# Mutating an antibody Fv against an Owenweeksia hongkongensis protein

The target is an endonuclease domain-containing protein from Owenweeksia hongkongensis.

Target sequence: MPKTYSINGVQLKTNYLKLFYNPKLKQRARTFRKARNLPEVLFWVRVNKGQFYGLDFDRQKIVGNYIVDFYCKSLGLIVEIDGSSHLGREEEDAVREAWLSDQGCRIIRFTTVLILEHMDQVIEELEDFVLENYT

Starting Fv, numbered sequentially along each chain: VH: EVKLEESGGGLVQPGGSMKLSCVASGFDLDDAVMNWVRQSPEKGLEWVAEIDTDGEESVTYYAESVKGRFTISSDKSKRSVYLQMNNLRAEDTGIYFCSLTDEDGEYWGQGTLVTVSS VL: QAVVTQESALTTSPGETVTLTCRSSTGAVLKTNGVNWVQEKPDHLFTGLIGGTDNRLPGVPARFSGSLIGDKAALTITGAQTDDEAIYFCALNTPTGIVFGGGTKLTVL

Structure prediction before any mutation:
């Protein structure tokens, strides 16, 4: 039976995406996952192991020709933290986001300040975003 | 070296069921993307299903023509990928290959023949 | 669903350069579509040649190269050899799955 998800009794509509996977990025993604970046670790601790309504988030996931900070496979949802994406980001950010959106991904961004100082607001904004876009 | 070996094919009647296996040697399935692809004279190569074991949750994808009838699964401890095929139709006849995508390339097995005929 | 179209057959001679193409019905093929090229030899022996549009896989001879030409993906064999006689498939990644072309039978005479 397919897994189902809900937030506060409201059933979510999943969005599993079959995306191109560039295997040449595997070593870089492993390196990024080993790096201890405080805002990413703080977010990870709050959402890992299904703590966010049973949804799984993967760190430094390969999506097409890109590595994203966090990816929720069941929603096709990318979570990006400002500053943590500085590495490897060039003038190509607009092209990257356009491609990801065209493939059906949704992207939500949080600043490092918000993550470091207002995590309960981050989680509330993520809840609202998911309820708004996946119901 | 990566080697893939499919098994489990044979003759089956329409409406029947069959389970295919693919054993991978020389590769860990912990963060692998594995596919089943079939070949027939009528349709050439046709993607059937994918299992992505990267991350905490394995995710499966299916071609529209097999969705609801076929189930892809894996057993990482046995380095195996499976394709459970139910309610088989004549158009499912073909040679079924498993393939593995890795940072060093795309590897294919030798295939196993499935014939669905009355 | 996208339809991927390849030449059905091409003939070349040893030493010549030949280019096989791969077109999508939904528009121009982009590098980000991650085009793969696969060679099929007798007894259903499949060998991956090109991944990610232009990345030659390990062990694949240098005469094989992948590229984009205009709106199409291309596989170029520079200096074809008799053992390059095979069927060549391209595959495009799409949001709903992998779509293969019909294959190009290359004859080397």
């Amino acid at each position: 039976m397919p897994k189902t998800y809900s937030i506060n009794g409201v059933q979510l509509k999943t969005n599993y995406l079959k995306l191109f996977y560039n295997p040449k990025l595997k070593q870089r993604a492993r390196t990024f996952r080993k790096a201890r970046n405080l805002p990413e670790v703080l977010f990870w601790v709050r959402v890992n192991k299904g703590q966010f309504y049973g949804l799984d988030f993967d760190r430094q996931k390969i999506v097409g020709n890109y590595i994203v900070d966090f990816y929720c496979k069941s929603l096709g949802l990318i979570v990006e933290i400002d500053g943590s994406s500085h590495l490897g980001r060039e003038e190509e950010d607009a092209v990257r986001e356009a491609w990801l959106s065209d493939q059906g991904c949704r992207i939500i961004r949080f600043t490092t300040v918000l993550i470091l100082e207002h995590m309960d607001q981050v989680i509330e904004e993520l809840e609202d975003f998911v309820l708004e876009n996946y119901t | 070296e990566v080697k893939l070996e499919e098994s489990g094919g044979g003759l089956v009647q329409p409406g029947g069921s069959m389970k295919l296996s693919c054993v991978a040697s020389g590769f860990d399935l912990d963060d692998a993307v594995m596919n089943w692809v079939r070949q027939s004279p009528e349709k050439g190569l046709e993607w059937v299903a994918e299992i992505d074991t990267d991350g905490e949750e394995s995710v499966t994808y299916y071609a529209e023509s097999v969705k609801g009838r076929f189930t892809i699964s894996s057993d990482k401890s046995k380095r195996s990928v499976y394709l459970q095929m139910n309610n088989l139709r004549a158009e499912d006849t073909g040679i079924y290959f498993c393939s593995l995508t890795d940072e060093d390339g795309e590897y294919w097995g030798q295939g196993t023949l499935v014939t669905v005929s009355s | 669903q996208a339809v991927v179209t390849q030449e059905s057959a091409l003939t070349t001679s040893p030493g010549e350069t030949v280019t096989l193409t791969c077109r999508s019905s939904t528009g121009a093929v982009l590098k980000t579509n991650g085009v793969n090229w696969v060679q099929e030899k007798p007894d259903h022996l499949f060998t991956g040649l090109i991944g990610g549009t232009d990345n030659r896989l390990p062990g694949v001879p240098a005469r094989f190269s992948g590229s984009l030409i205009g709106d199409k993906a291309a596989l170029t064999i520079t200096g074809a050899q008799t053992d390059d006689e095979a069927i060549y498939f391209c595959a495009l990644n799409t949001p709903t799955g992998i779509v293969f072309g019909g294959g190009t039978k290359l004859t080397v005479l």

Every structure and binding outcome here is a computed prediction, and nothing has been measured.

## Design 1: light-chain T32S

Light-chain T32, in CDR-L1, rests against target W99. Serine keeps its hydroxyl and drops its methyl group. Predicted affinity is similar to that of the starting design, which remains the incumbent, our best design so far.

The variant's pose is too uncertain to show what serine touches, but the methyl appears dispensable.

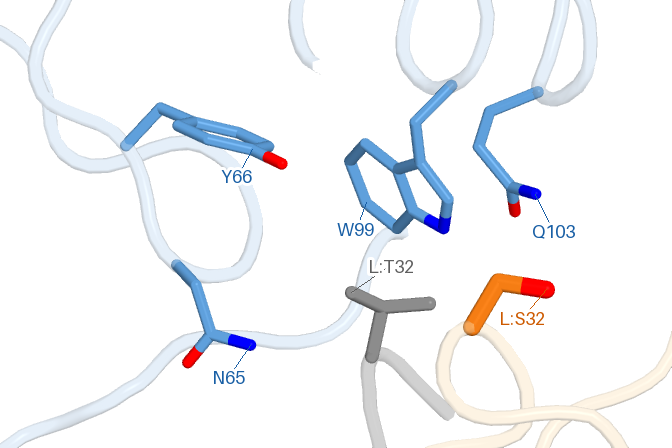
Light-chain T32S laid onto the earlier pose, with the old side chain in gray, the new one in orange and target N65, Y66, W99 and Q103 in blue. Here and below, any dashes link polar atoms that lie close in one sampled model; a bond that most other predictions lack is treated as absent in the text.

## Design 2: heavy-chain E56D

Heavy-chain E56, in CDR-H2, makes a backbone hydrogen bond to target D58 and sits near the like charge of target D56. Shortening it to aspartate is predicted to leave complex formation unaffected.

The aspartate hydrogen-bonds to the backbone of target K49, and heavy-chain E57 gains a salt bridge with target K3. An acid still faces target D56, so any repulsion probably persists.

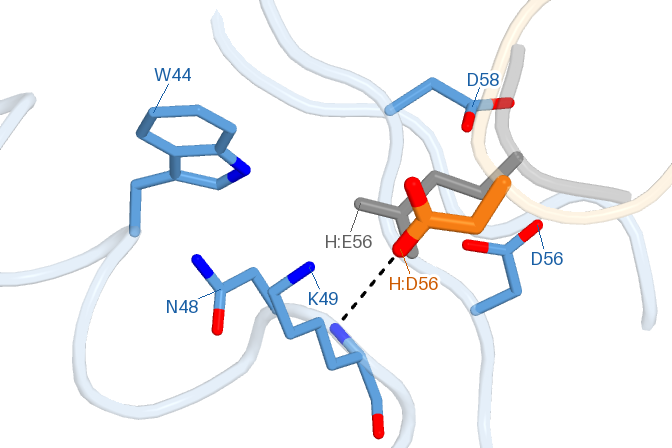
Heavy-chain E56D with target W44, N48, K49, D56 and D58.

## Design 3: heavy-chain E103D

In CDR-H3, heavy-chain E103 lies against target K26 and forms a salt bridge with target R30. With the shorter aspartate, the modelled grip neither tightens nor loosens.

No reliable pose emerges, so the fate of the salt bridge is unknown. Glutamate's full reach does not seem essential.

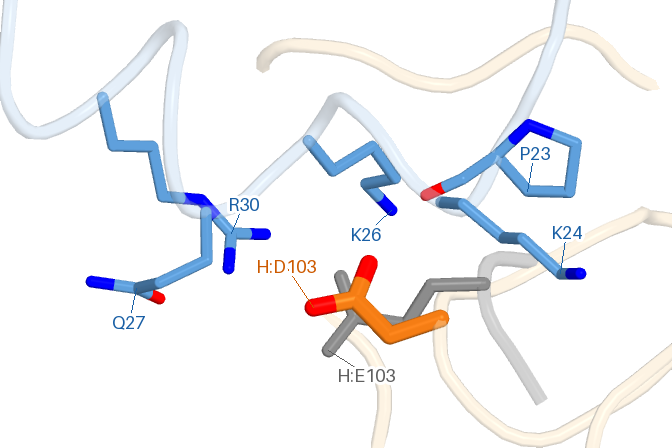
Heavy-chain E103D with target P23, K24, K26, Q27 and R30.

## Design 4: light-chain T94S

Light-chain T94, in CDR-L3, only grazes target K18. Carrying T94S, the binder is expected to bind like the incumbent.

Serine brushes the same lysine just as lightly, suggesting that the lost methyl contributes little.

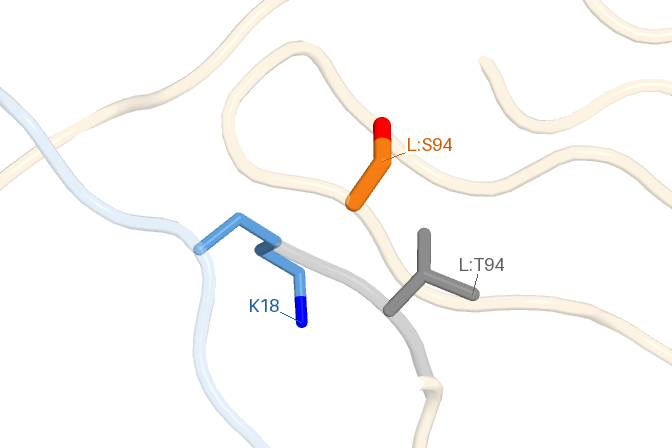
Light-chain T94S beside target K18.

## Design 5: light-chain T32Y and T94F

Two light-chain threonines become aromatic: T32, which leans on target W99, and T94, at the edge of target K18. The predicted call is no real change in binding.

The tyrosine contacts target W99 and D102, while the phenylalanine hardly reaches target K18. Heavy-chain E57 also pairs with target K3. The extra bulk brings no evident net benefit, and the starting design stays.

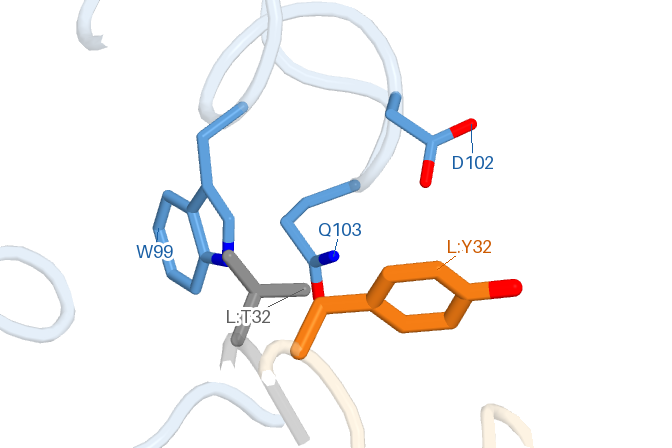
Light-chain T32Y with target W99, D102 and Q103, the old binder laid onto the new pose.

## Design 6: light-chain T32A and N55D

Light-chain T32, against target W99, shrinks to alanine. Light-chain N55, a CDR-L2 residue that skims target K24, becomes aspartate. Predicted affinity is higher, making this the new incumbent.

Alanine keeps the tryptophan contact, and aspartate settles against target K24. Heavy-chain D54 now meets target Y21 and heavy-chain E57 pairs with target K3, although heavy-chain E103 lets go of target K26 and R30. An acid beside a lysine plausibly helps, but neither mutation is tested alone, so neither can claim the gain.

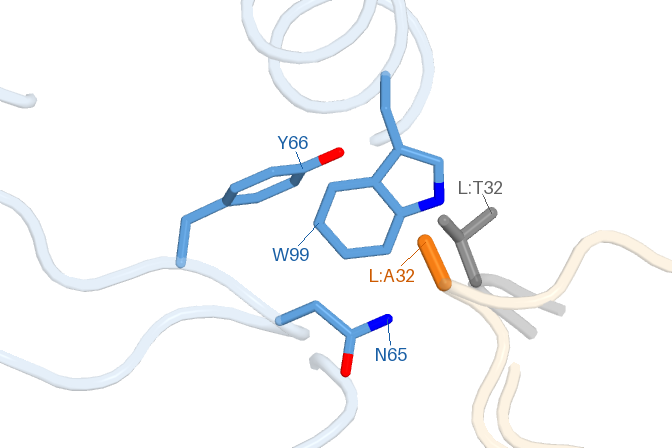
Light-chain T32A with target N65, Y66 and W99.

## Design 7: heavy-chain E57K and light-chain P95N

Heavy-chain E57, in CDR-H2, forms a salt bridge with target K3, lies against the like-charged target D56 and makes a backbone hydrogen bond to target K73. Light-chain P95, in CDR-L3, shares a backbone hydrogen bond with target K18 and rests on target Q103. Changing them to lysine and asparagine, respectively, is predicted to leave complex formation about the same, so neither is kept.

The lysine pairs with target D56 but now faces the positive charge of target K3, apparently trading one repulsion for another. The asparagine only grazes target K18, while light-chain D55 gains a salt bridge with target K24. The separate effects could be small or could cancel.

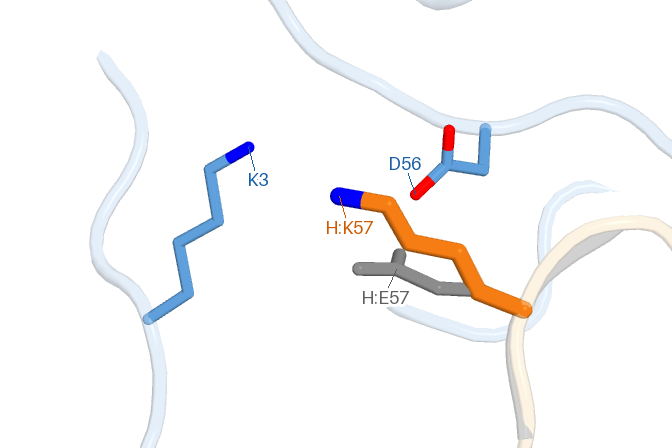
Heavy-chain E57K with target K3 and D56.

## Design 8: heavy-chain F27L

Heavy-chain F27, in CDR-H1, makes glancing contact with target K26. With leucine in place of the ring, the computed grip is about as tight as before.

Leucine has no consistent target contact. Heavy-chain D31 and D102 lose their salt bridges with target K26, while the former finds target R33 and heavy-chain D54 settles against target K61. These shifts may balance out.

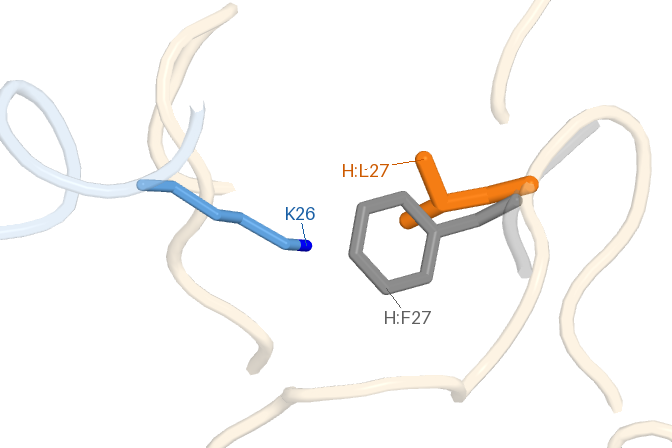
Heavy-chain F27L with target K26.

## Design 9: heavy-chain E50Q

Heavy-chain E50, in CDR-H2, lies against target K18 and forms a salt bridge with it. Glutamine has nearly the same shape but no charge. Carrying E50Q, the binder is predicted to bind far worse than the incumbent, and the mutation is dropped.

The new contacts cannot be placed with confidence. Since size hardly changes, the likeliest cause is the loss of the lysine's negative partner.

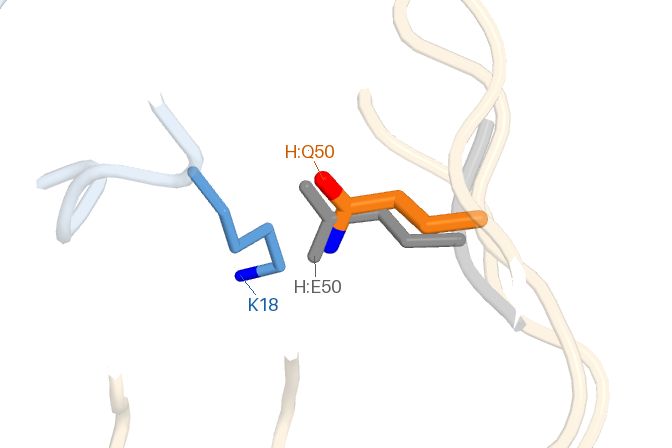
Heavy-chain E50Q with target K18.

## Design 10: heavy-chain S58T

Heavy-chain S58, in CDR-H2, has no lasting contact with the target. Threonine adds a methyl group. The prediction is enhanced binding, and S58T joins the incumbent.

Threonine does not engage the target either, but contacts shift elsewhere. Heavy-chain E57 hydrogen-bonds to target Y16, heavy-chain E56 lies against target D56, and heavy-chain D31 swaps its salt bridge with target K26 for a backbone hydrogen bond. Heavy-chain D52 and E57 lose salt bridges with target K61 and K3, respectively. The branched side chain may adjust the loop, though these contacts do not clearly explain the gain.

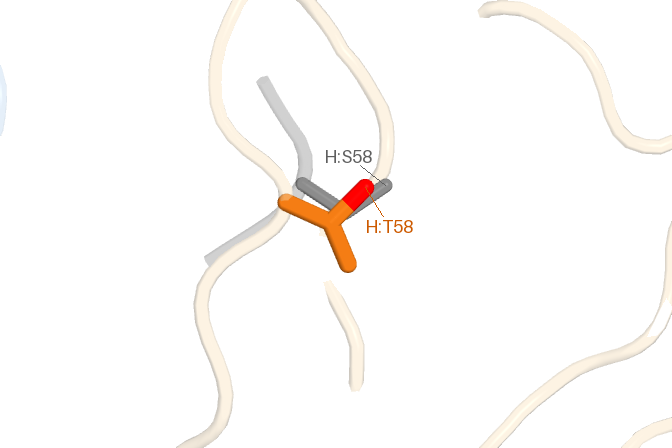
Heavy-chain S58T, with no target residue close enough to draw.

## Design 11: heavy-chain E50D

Heavy-chain E50, still paired with target K18, now becomes the shorter acid. Predicted affinity is similar to the incumbent's, so glutamate stays.

Aspartate preserves both the packing and the salt bridge. Elsewhere, heavy-chain E103 pairs with target K26, while heavy-chain V33 and T101 lose their packing against target Y21 and P23. Set beside E50Q, this suggests that charge matters much more than length here.

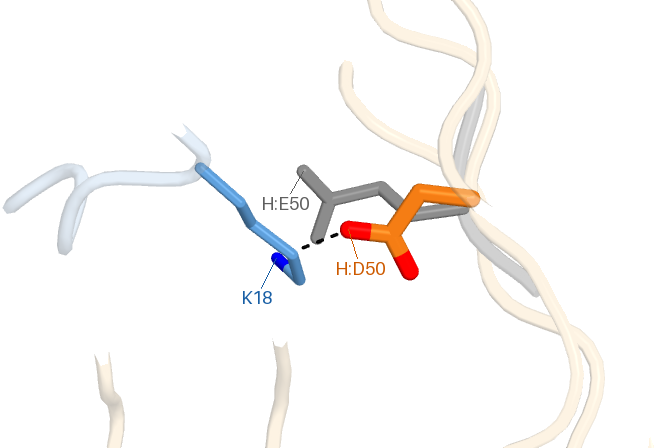
Heavy-chain E50D with target K18.

## Design 12: light-chain A32G

Light-chain A32 sits against target W99, and glycine removes its side chain altogether. In the prediction, A32G likely leaves complex formation unaffected, and alanine is retained.

Glycine only skims target F20, N65 and W99. With residues from glycine to tyrosine tolerated, packing at this position seems to count for little.

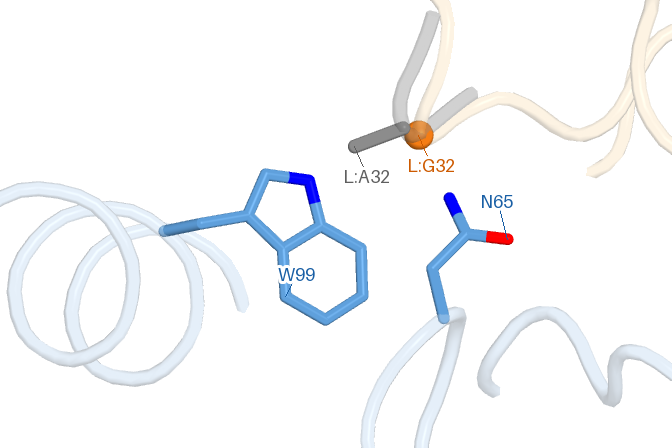
Light-chain A32G with target N65 and W99.

## Design 13: light-chain G34L

Light-chain G34, in CDR-L1, just reaches target F20. Leucine puts a large hydrophobic group beside that ring. The predicted grip loosens sharply, so glycine stays.

Leucine does nestle against target F20, ordinarily a favorable pairing, so the contact itself does not explain the loss. There may be too little room, or the loop may need glycine's flexible backbone.

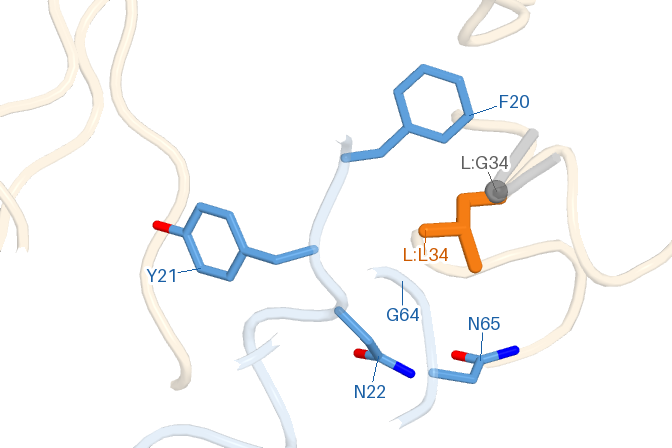
Light-chain G34L with target F20, Y21, N22, G64 and N65.

## Design 14: heavy-chain D52F

Heavy-chain D52, in CDR-H2, forms a salt bridge with target K73. Carrying phenylalanine there, the binder is expected to bind far worse, and the incumbent holds.

The ring leans on target Y21, and the salt bridge is gone. Neighboring heavy-chain D54 loses its hydrogen bonds to target Y21 and K73, and heavy-chain E57 ends up near the like charge of target D58. New salt bridges to target K26 and R33 apparently cannot make up for the disrupted polar network.

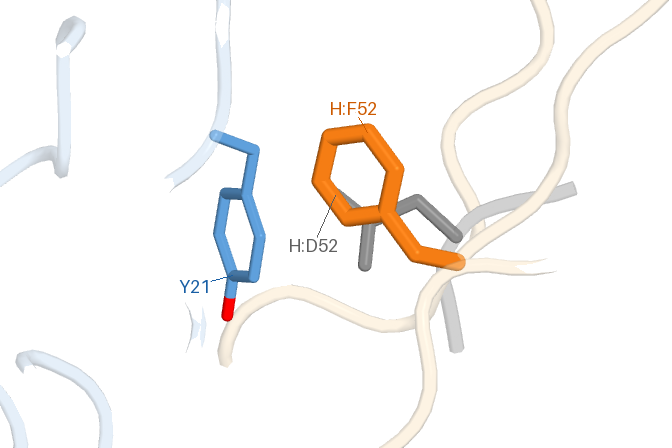
Heavy-chain D52F with target Y21, the old binder laid onto the new pose.

## Design 15: light-chain G97W

Light-chain G97, a CDR-L3 residue in faint contact with target K18, becomes tryptophan. The predicted call is reduced binding, so the mutation is set aside.

For all its size, tryptophan still only brushes that lysine. Heavy-chain E103 gains contact with target K26, but heavy-chain D54 loses its hydrogen bond to target Y21. The bulk may disturb the fit without adding useful packing of its own.

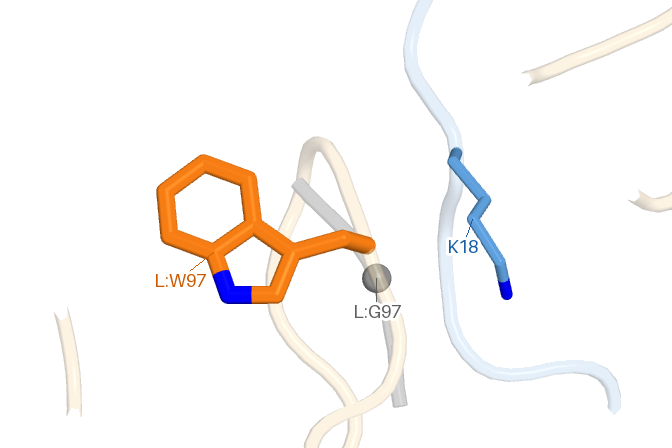
Light-chain G97W with target K18.

## Design 16: light-chain P95N

Light-chain P95, resting on target Q103, again becomes asparagine, this time as a single mutation. Predicted affinity is higher than the incumbent's, and P95N is kept.

Asparagine only lightly touches target K18 and Q103, and heavy-chain E50 and light-chain I98 lose their packing against that lysine. The contacts do not explain the gain, although removing proline may let the loop relax. The tie in design 7 could reflect either the accompanying heavy-chain E57K or the absence of heavy-chain S58T.

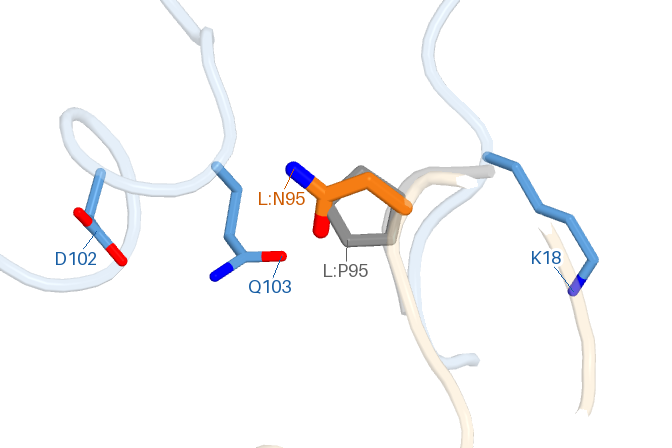
Light-chain P95N with target K18, D102 and Q103.

## Light-chain T32A, N55D and P95N with heavy-chain S58T

Design 16 is the best overall. It is predicted to bind far better than the starting Fv, and its interface is modelled with confidence.

Final sequence: VH: EVKLEESGGGLVQPGGSMKLSCVASGFDLDDAVMNWVRQSPEKGLEWVAEIDTDGEETVTYYAESVKGRFTISSDKSKRSVYLQMNNLRAEDTGIYFCSLTDEDGEYWGQGTLVTVSS VL: QAVVTQESALTTSPGETVTLTCRSSTGAVLKANGVNWVQEKPDHLFTGLIGGTDDRLPGVPARFSGSLIGDKAALTITGAQTDDEAIYFCALNTNTGIVFGGGTKLTVL

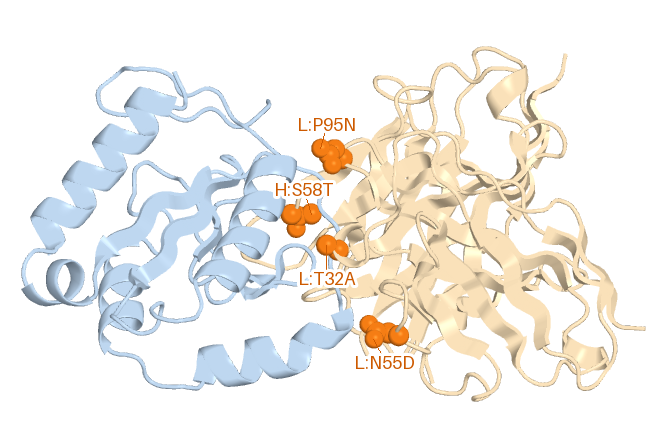
The final complex, with the target in pale blue, the binder in pale orange and the side chains that differ from the start as orange spheres.

## What this target wants from a binder

The predictions favor acidic side chains facing this lysine-rich surface. The clearest case is heavy-chain position 50, where either glutamate or aspartate pairs with target K18. Heavy-chain D52 and D54 form salt bridges with target K73 and K61, and the latter aspartate also hydrogen-bonds to target Y21. Heavy-chain D102 and E103 pair with target K26 and R30, while light-chain D55 lies against target K24.

Packing surrounds these charges: heavy-chain W47 and Y61 on target K18, heavy-chain V33 on target Y21, heavy-chain V59 on target Y16 and K73, and light-chain N93 on target F20. These binder positions are never mutated, so their importance is inferred from structure alone.

The predictions also favor threonine at heavy-chain 58 and asparagine at light-chain 95, perhaps through loop shape, and they tolerate a range of sizes at light-chain 32 and 94. They argue against neutralizing heavy-chain E50, putting an aromatic ring in place of heavy-chain D52, or replacing light-chain G34 or G97 with a bulky residue.